The target is the Co-chaperone DjlA N-terminal domain-containing protein from Alphaproteobacteria.

Target sequence: MTNRYSIIDLLKPLALTVIIDNKIRDPELSEFVVQADGVLELLGYGDVMTRQSILAWYYEHETELVARIKDARKNTYVLTALTRFKDDDMAVEAMYDAMLAISISDKEYHEHESDLVKSAASLWGYERPPFQVTGRK

Starting binder sequence: RRRLLIKRRLNLYFQILGLLTGKDYDLPEDDNEDILKAYFSKLISIIEEIAKSGNPEFTQLRKFAKESFKRFFN

Structure prediction before any mutation:
């Protein structure tokens, strides 16, 4: 196991992608588990968690993450979580791919654009995603 | 590790293409690099044909897919 990132460092941006869209739905949570498992494997943490323990981690932390997203300092919290990776191209690529996959997983357009994915793209120097998440009508 | 990144990126771009077209696309079962490159080339060919219509979403996806292909396969 590497010492560069904690499990919380790696899972928090992915979990926030589920929570910030204001949709906690089975497809998005299922995709979070799949994407988290893949990010951990890609970054050398493949033996640390199972998909079951990743899901347990989500339920253990969900209340705190929701509270942080409703706090007045939400932007600082989100930026700090994303900035953790800015010097690591592999981590940034893995995280951005995972966040985008989660954000589009339910095949429904959202009323609000995914500000988190846009913030990550801006911070990490990516162009905006190929399509924007939009609300129904 | 590199093959996993490529496969994950390929799957993501096929997922996006599927959302834009309303179709389901076959994904590679094998993560051999030659097979991944072939599927990535197929993805780009499909996008290029559709992007001839001028739809901005497909033009942007084409750019991302071609940049990733160049990055991964020179």
């Amino acid at each position: 196991m590497t010492n560069r990132y904690s499990i919380i460092d790696l899972l928090k941006p992915l979990a926030l992608t589920v929570i910030i869209d204001n949709k906690i739905r089975d497809p998005e949570l299922s995709e979070f588990v799949v994407q988290a498992d893949g990010v951990l494997e890609l970054l050398g943490y493949g033996d640390v968690m199972t998909r079951q323990s990743i899901l347990a981690w989500y339920y253990e932390h969900e209340t705190e993450l929701v509270a942080r997203i409703k706090d007045a300092r939400k932007n600082t919290y989100v930026l700090t979580a994303l900035t953790r990776f800015k010097d690591d191209d592999m981590a940034v690529e893995a995280m951005y791919d995972a966040m985008l996959a989660i954000s589009i997983s339910d095949k429904e357009y959202h009323e609000h654009e995914s500000d988190l994915v846009k913030s990550a793209a801006s911070l990490w120097g990516y162009e905006r995603p190929p399509f924007q998440v939009t609300g129904r009508k | 590790r590199r093959r996993l990144l490529i496969k994950r990126r390929l799957n993501l771009y096929f997922q996006i293409l599927g959302l834009l077209t309303g179709k389901d696309y076959d994904l590679p079962e094998d993560d051999n690099e030659d097979i991944l490159k072939a599927y990535f080339s197929k993805l780009i060919s499909i996008i290029e044909e559709i992007a001839k219509s001028g739809n901005p979403e497909f033009t942007q996806l084409r750019k991302f897919a071609k940049e990733s292909f160049k990055r991964f396969f020179n």

All structures and binding outcomes described here are computational predictions, not experimental measurements.

## Round 1: L5Y and L61A

With L5Y in helix 1 and L61A in helix 3, the binder ranks far lower than the starting design, which remains the incumbent. Binder L5 lies against target L42, M90 and E93, whereas tyrosine keeps only L42, suggesting that the ring fits poorly. Binder A61 adds a backbone hydrogen bond to target P130 and contact with F131, but binder R9 loses its salt bridge to target E93. Neither edit can be blamed alone.

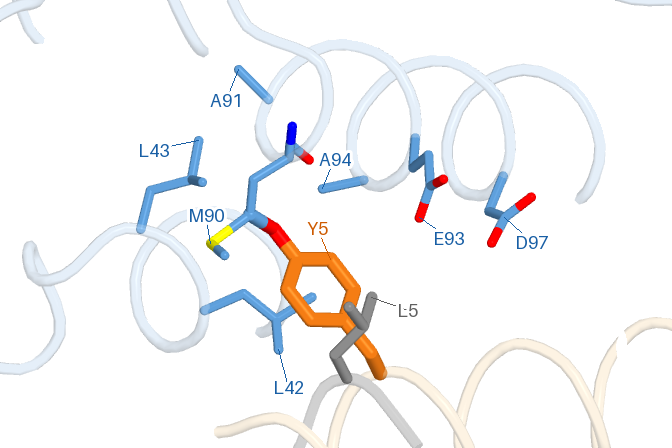
Binder edit L5Y near target L42, M90 and E93, with the old side chain gray, the new one orange and target residues blue. Dashes in these pictures mark polar contacts in a single prediction; the discussion ignores those that don't recur across predictions.

## Round 2: R9M and Q60Y

The pair R9M and Q60Y is predicted to bind far worse. In the incumbent, binder R9 pairs with target E93 and D97, and binder Q60 touches target P130. The variant cannot be placed reliably, so its contacts are unknown. Removing a positive charge from an acidic patch is one plausible cost.

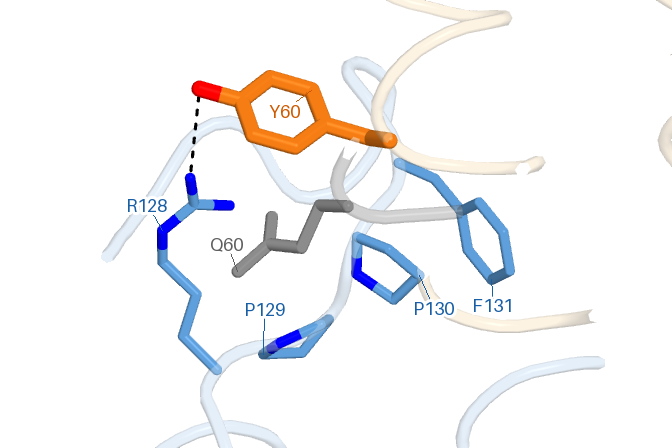
Binder edit Q60Y beside target R128, P129, P130 and F131.

## Round 3: Q60E and R71L

Combining Q60E and R71L in helix 3 gives a design that ranks lower. Glutamate at binder position 60 meets target P130 just as glutamine does. Leucine at 71, however, gives up the arginine's salt bridge to target E93 and finds no lasting partner, making it the likelier source of the decline.

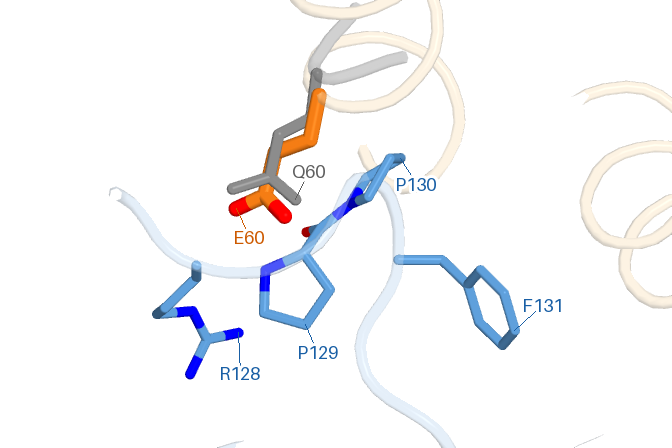
Binder edit Q60E with target residues R128 to F131.

## Round 4: R8M and F64D

R8M in helix 1 and F64D in helix 3 are together predicted to bind more tightly, and both are carried forward. Binder M8 trades the arginine's hydrogen bond to target Q35 for contact with L42 while staying against G38, a surface that plausibly suits a flexible, nonpolar chain. Binder D64 loses the phenylalanine's packing along target E127 to P130 without replacing it, so the contacts reveal no benefit from that edit.

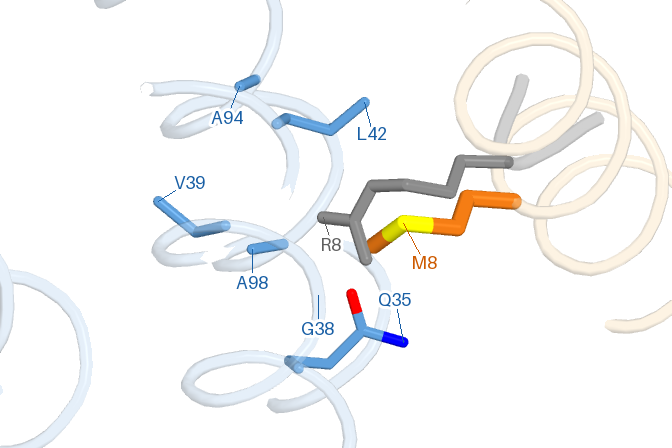
Binder edit R8M near target Q35, G38 and L42.

## Round 5: M8F and Y39F

The variant carrying M8F and Y39F ranks far lower than the new incumbent. Binder F8 retains target G38 but loses L42, perhaps because a rigid ring cannot follow the surface as methionine does. Binder position 39, in helix 2, has no stable target contact with either residue, although an effect on the binder's own fold is possible.

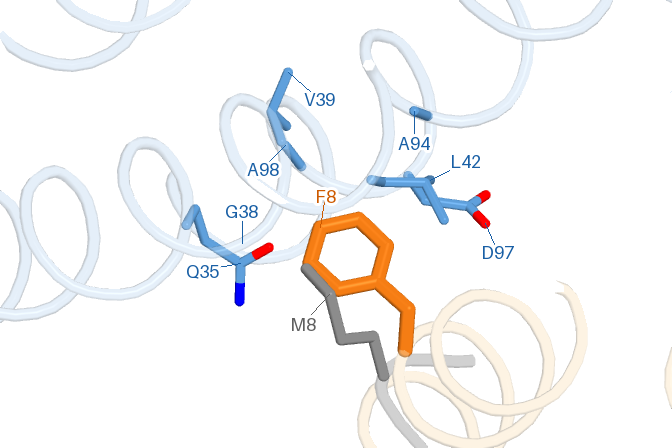
Binder edit M8F facing target G38, V39 and L42.

## Round 6: M8Q and L19F

With M8Q and L19F, both in helix 1, the design is predicted to bind much more weakly. Binder Q8 keeps target G38 and L42 and adds a hydrogen bond to the G38 backbone. Binder F19 extends beyond target I104 and K107 to E108, Y109 and F131. These gains do not explain the result, and they show that a broader interface need not be a better one.

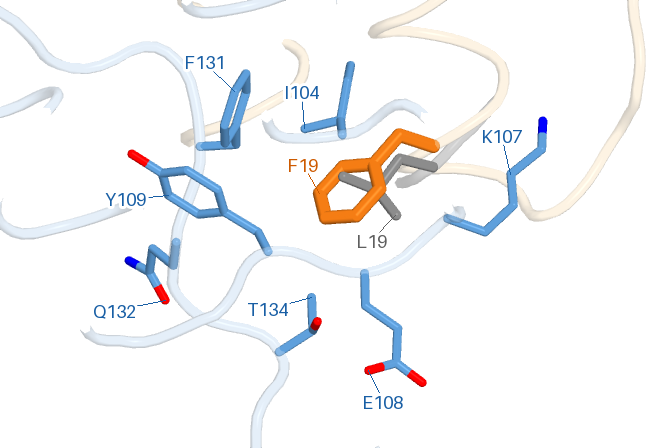
Binder edit L19F among target I104, K107, E108, Y109 and F131.

## Round 7: L20K and Q60R

L20K with Q60R ranks lower. Binder position 20 exchanges a glancing contact with target V133 for one with K107, while binder R60 settles against target P129. The pose shifts, taking binder L19 off target I104 and K107 and bringing binder R9 close to the like-charged target R128. Extra positive charge may be unwelcome along these basic loops.

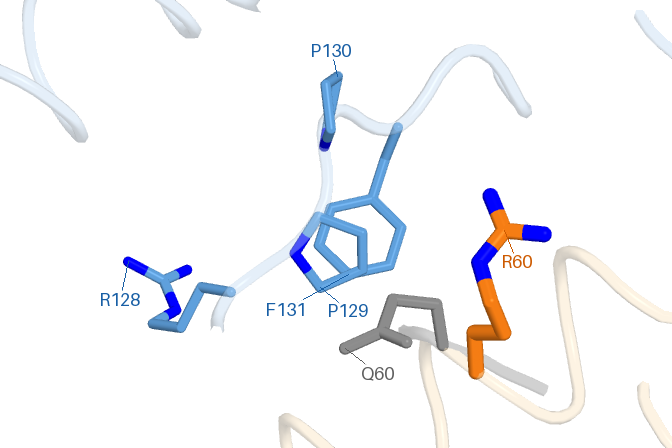
Binder edit Q60R next to target R128, P129 and P130.

## Round 8: E57Q and Q60E

The helix 3 edits E57Q and Q60E yield a design that ranks higher and becomes the incumbent. Both positions previously only graze the target. Now both rest against target F131, and binder E60 forms a salt bridge with target R128. In the shifted pose, binder R9 and Y13 reach target V133, and R9 releases target E93. Charge pairing and closer loop packing probably help, but Q60E also appears in the lower-ranked design of round 3, so any benefit may depend on its surroundings.

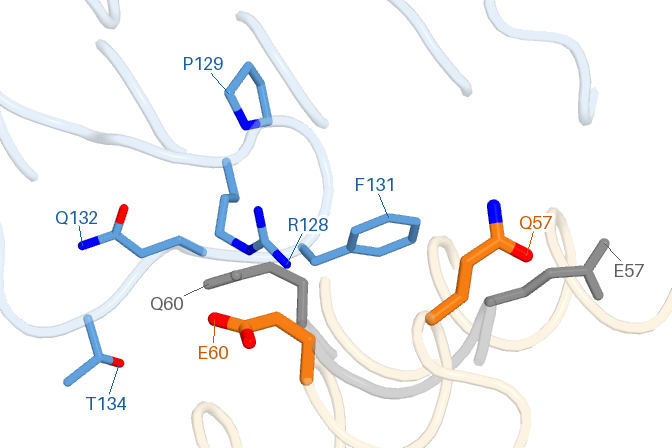
Binder edits Q60E and E57Q near target R128, F131 and Q132.

## Round 9: Q15T and I16M

After Q15T and I16M in helix 1, the binder is predicted to bind far worse. Binder Q15 hydrogen-bonds to the backbone of target A101, while the shorter threonine keeps only the packing against target I104. Binder M16 retains target F131 but swaps I104 for L100. The pose moves, and binder R9 and Y13 leave target V133. Lost reach at 15 and altered shape at 16 could both contribute.

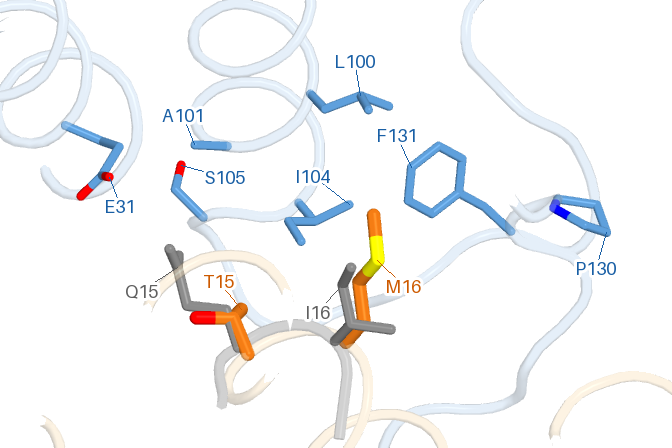
Binder edits I16M and Q15T with target L100, A101, I104 and F131.

## Round 10: S68R and R71T

Introducing S68R and R71T into helix 3 makes the design rank far lower. Both original residues only skim the target. Binder R68 gains a salt bridge to target E93, and binder T71 makes no lasting contact. Meanwhile, binder R9 and Y13 lose target V133, and binder L20 loses target F131. The new charge pair apparently does not make up for the lost loop packing.

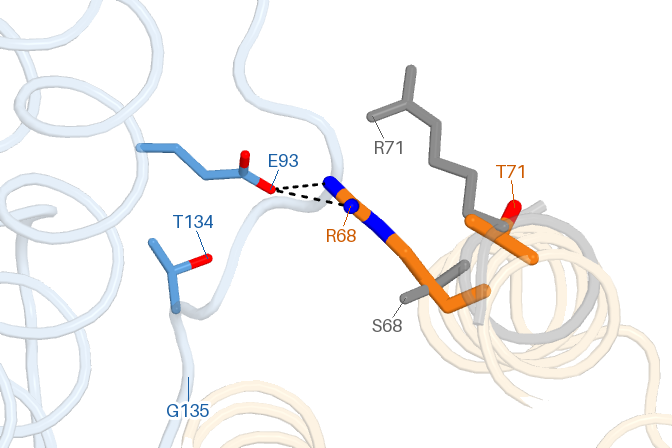
Binder edits R71T and S68R near target E93, T134 and G135.

## Round 11: Q57E and D64E

Q57E together with D64E is predicted to bind more weakly. In the incumbent, binder D64 now lies along target Q132 to T134, hydrogen-bonding to the V133 and T134 backbone and to the T134 side chain. Glutamate loses this network and sits near the like-charged target E127, suggesting that length matters even when charge is conserved. Binder E57 also loosens its hold on target F131.

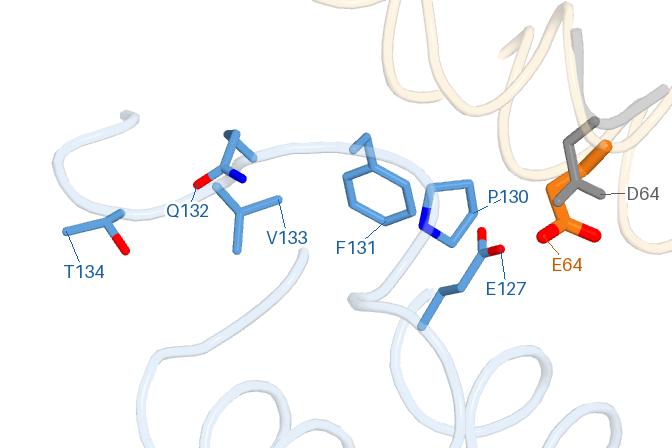
Binder edit D64E beside target E127, Q132, V133 and T134.

## Round 12: R9Y and K23Y

The design with R9Y and K23Y ranks far lower. In the incumbent, binder R9 forms a salt bridge with target D97, touches V133 and hydrogen-bonds to T134, while the binder's loop residue K23 makes a backbone hydrogen bond to target K107. No dependable pose emerges for the variant. As in round 2, losing the arginine is a reasonable suspect, though neither round isolates it.

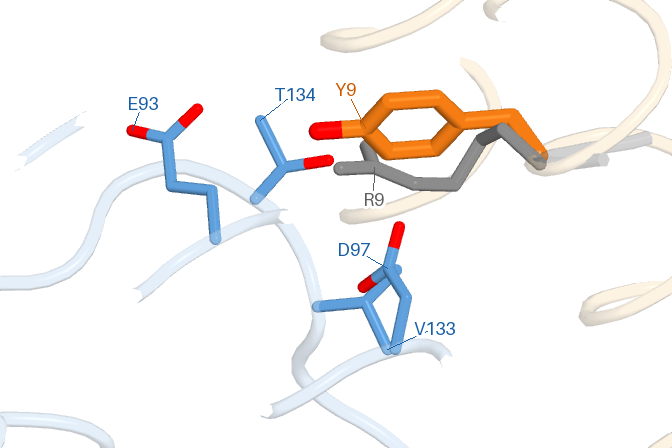
Binder edit R9Y, laid onto the earlier design's pose, with target E93, D97, V133 and T134.

## Round 13: Q15M and D64Q

Pairing Q15M with D64Q gives a binder predicted to bind far worse. Binder M15 spreads across target E31, A101, I104 and S105 but cannot supply glutamine's hydrogen bond to the A101 backbone. Binder Q64 loses the aspartate's grip on target Q132 to T134, and the pose shifts. Added nonpolar contact seems a poor substitute for these hydrogen bonds.

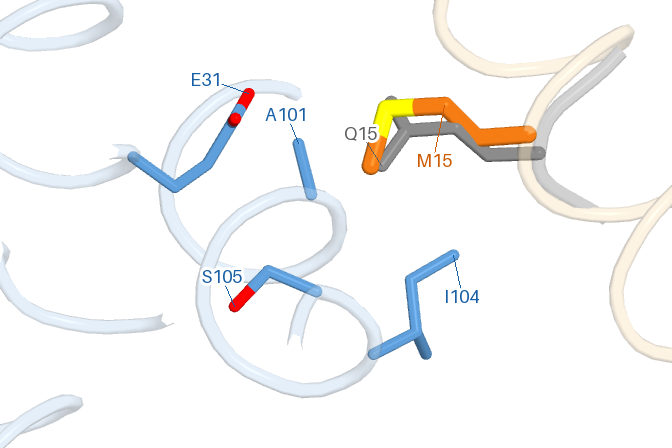
Binder edit Q15M among target E31, A101, I104 and S105.

## Round 14: D24E and Q57Y

With the loop edit D24E and the helix 3 edit Q57Y, the design is predicted to bind much more weakly. The salt bridge from binder D24 to target K107 disappears, although glutamate has the same charge. Binder Y57 meets target Q132 instead of F131, and the pose changes. Either larger side chain may disturb the fit against the target's loops.

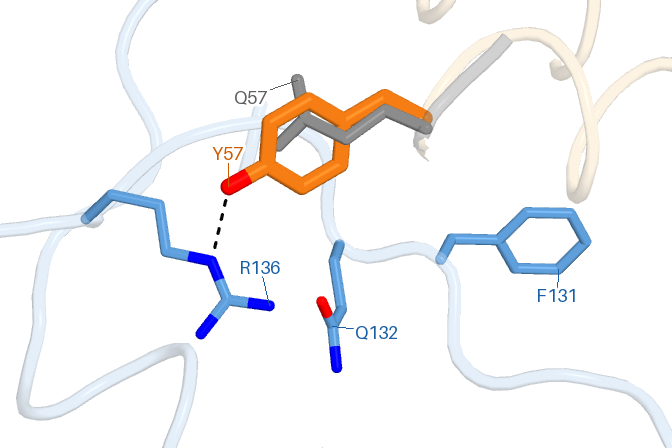
Binder edit Q57Y near target F131, Q132 and R136.

## Round 15: R9T and Q57I

R9T combined with Q57I ranks lower. Short, uncharged binder T9 only brushes target D97 and R128, without the arginine's salt bridge or hydrogen bond, and binder I57 does not hold target F131. As the pose shifts, target R128 pairs with binder D64 in place of E60. The threonine fits the earlier hints that position 9 needs reach and positive charge.

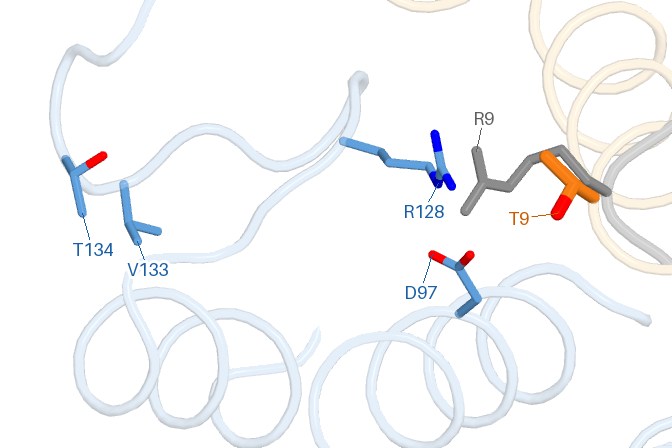
Binder edit R9T with target D97, R128, V133 and T134.

## Round 16: L19V and Q57E

The variant bearing L19V and Q57E is predicted to bind worse. Binder L19 spans target I104, K107 and E108, whereas the smaller valine reaches only K107. Binder E57 again gives up the packing against target F131, and in the altered pose binder R9 and Y13 leave target V133. Thinner packing at either site could account for the decline.

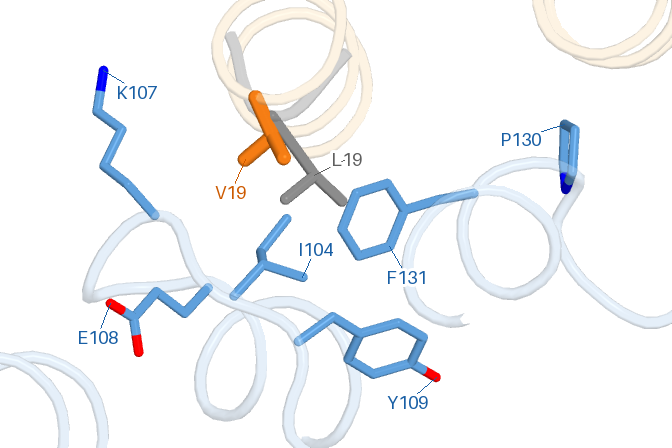
Binder edit L19V beside target I104, K107 and E108.

## Final design

The best design is the incumbent from round 8, carrying R8M, E57Q, Q60E and F64D. It ranks far higher than the start, and its interface is predicted with confidence.

Final binder sequence: RRRLLIKMRLNLYFQILGLLTGKDYDLPEDDNEDILKAYFSKLISIIEEIAKSGNPQFTELRKDAKESFKRFFN

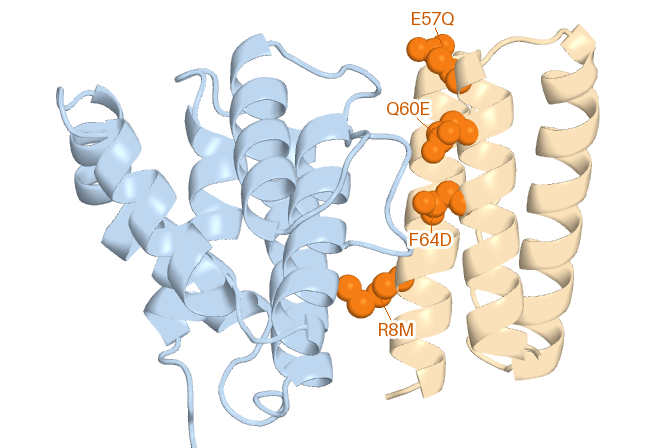
The whole final complex, with the target pale blue, the binder pale orange and the side chains that differ from the start as orange spheres.

## What the predictions favor

Because edits come in pairs, preferences at single positions are inferences. On binder helix 1, the predictions favor aliphatic side chains: L4, L5 and M8 around target L42, L12 against target L100 and A101, and I16, L19 and L20 across target I104, K107 and F131. Long polar residues complete this face, with binder R9 linking target D97 to T134 and binder Q15 reaching the target's A101 backbone. Binder Y13 adds packing against target V133 and a hydrogen bond to T134.

At the target's loops, the favored partners are polar residues of the right length: binder D24 for target K107, binder Q57 for target F131, binder E60 for target R128, and binder D64 for target V133 and T134.

The predictions disfavor designs that replace binder R9 or Q15, lengthen D24 or D64, add positive charge at 20 and 60, or put aromatic rings at 5, 8, 19 or 57. Extra salt bridges to target E93 do not rescue designs that let go of the target's F131 to T134 loop, so keeping that loop engaged appears to matter more.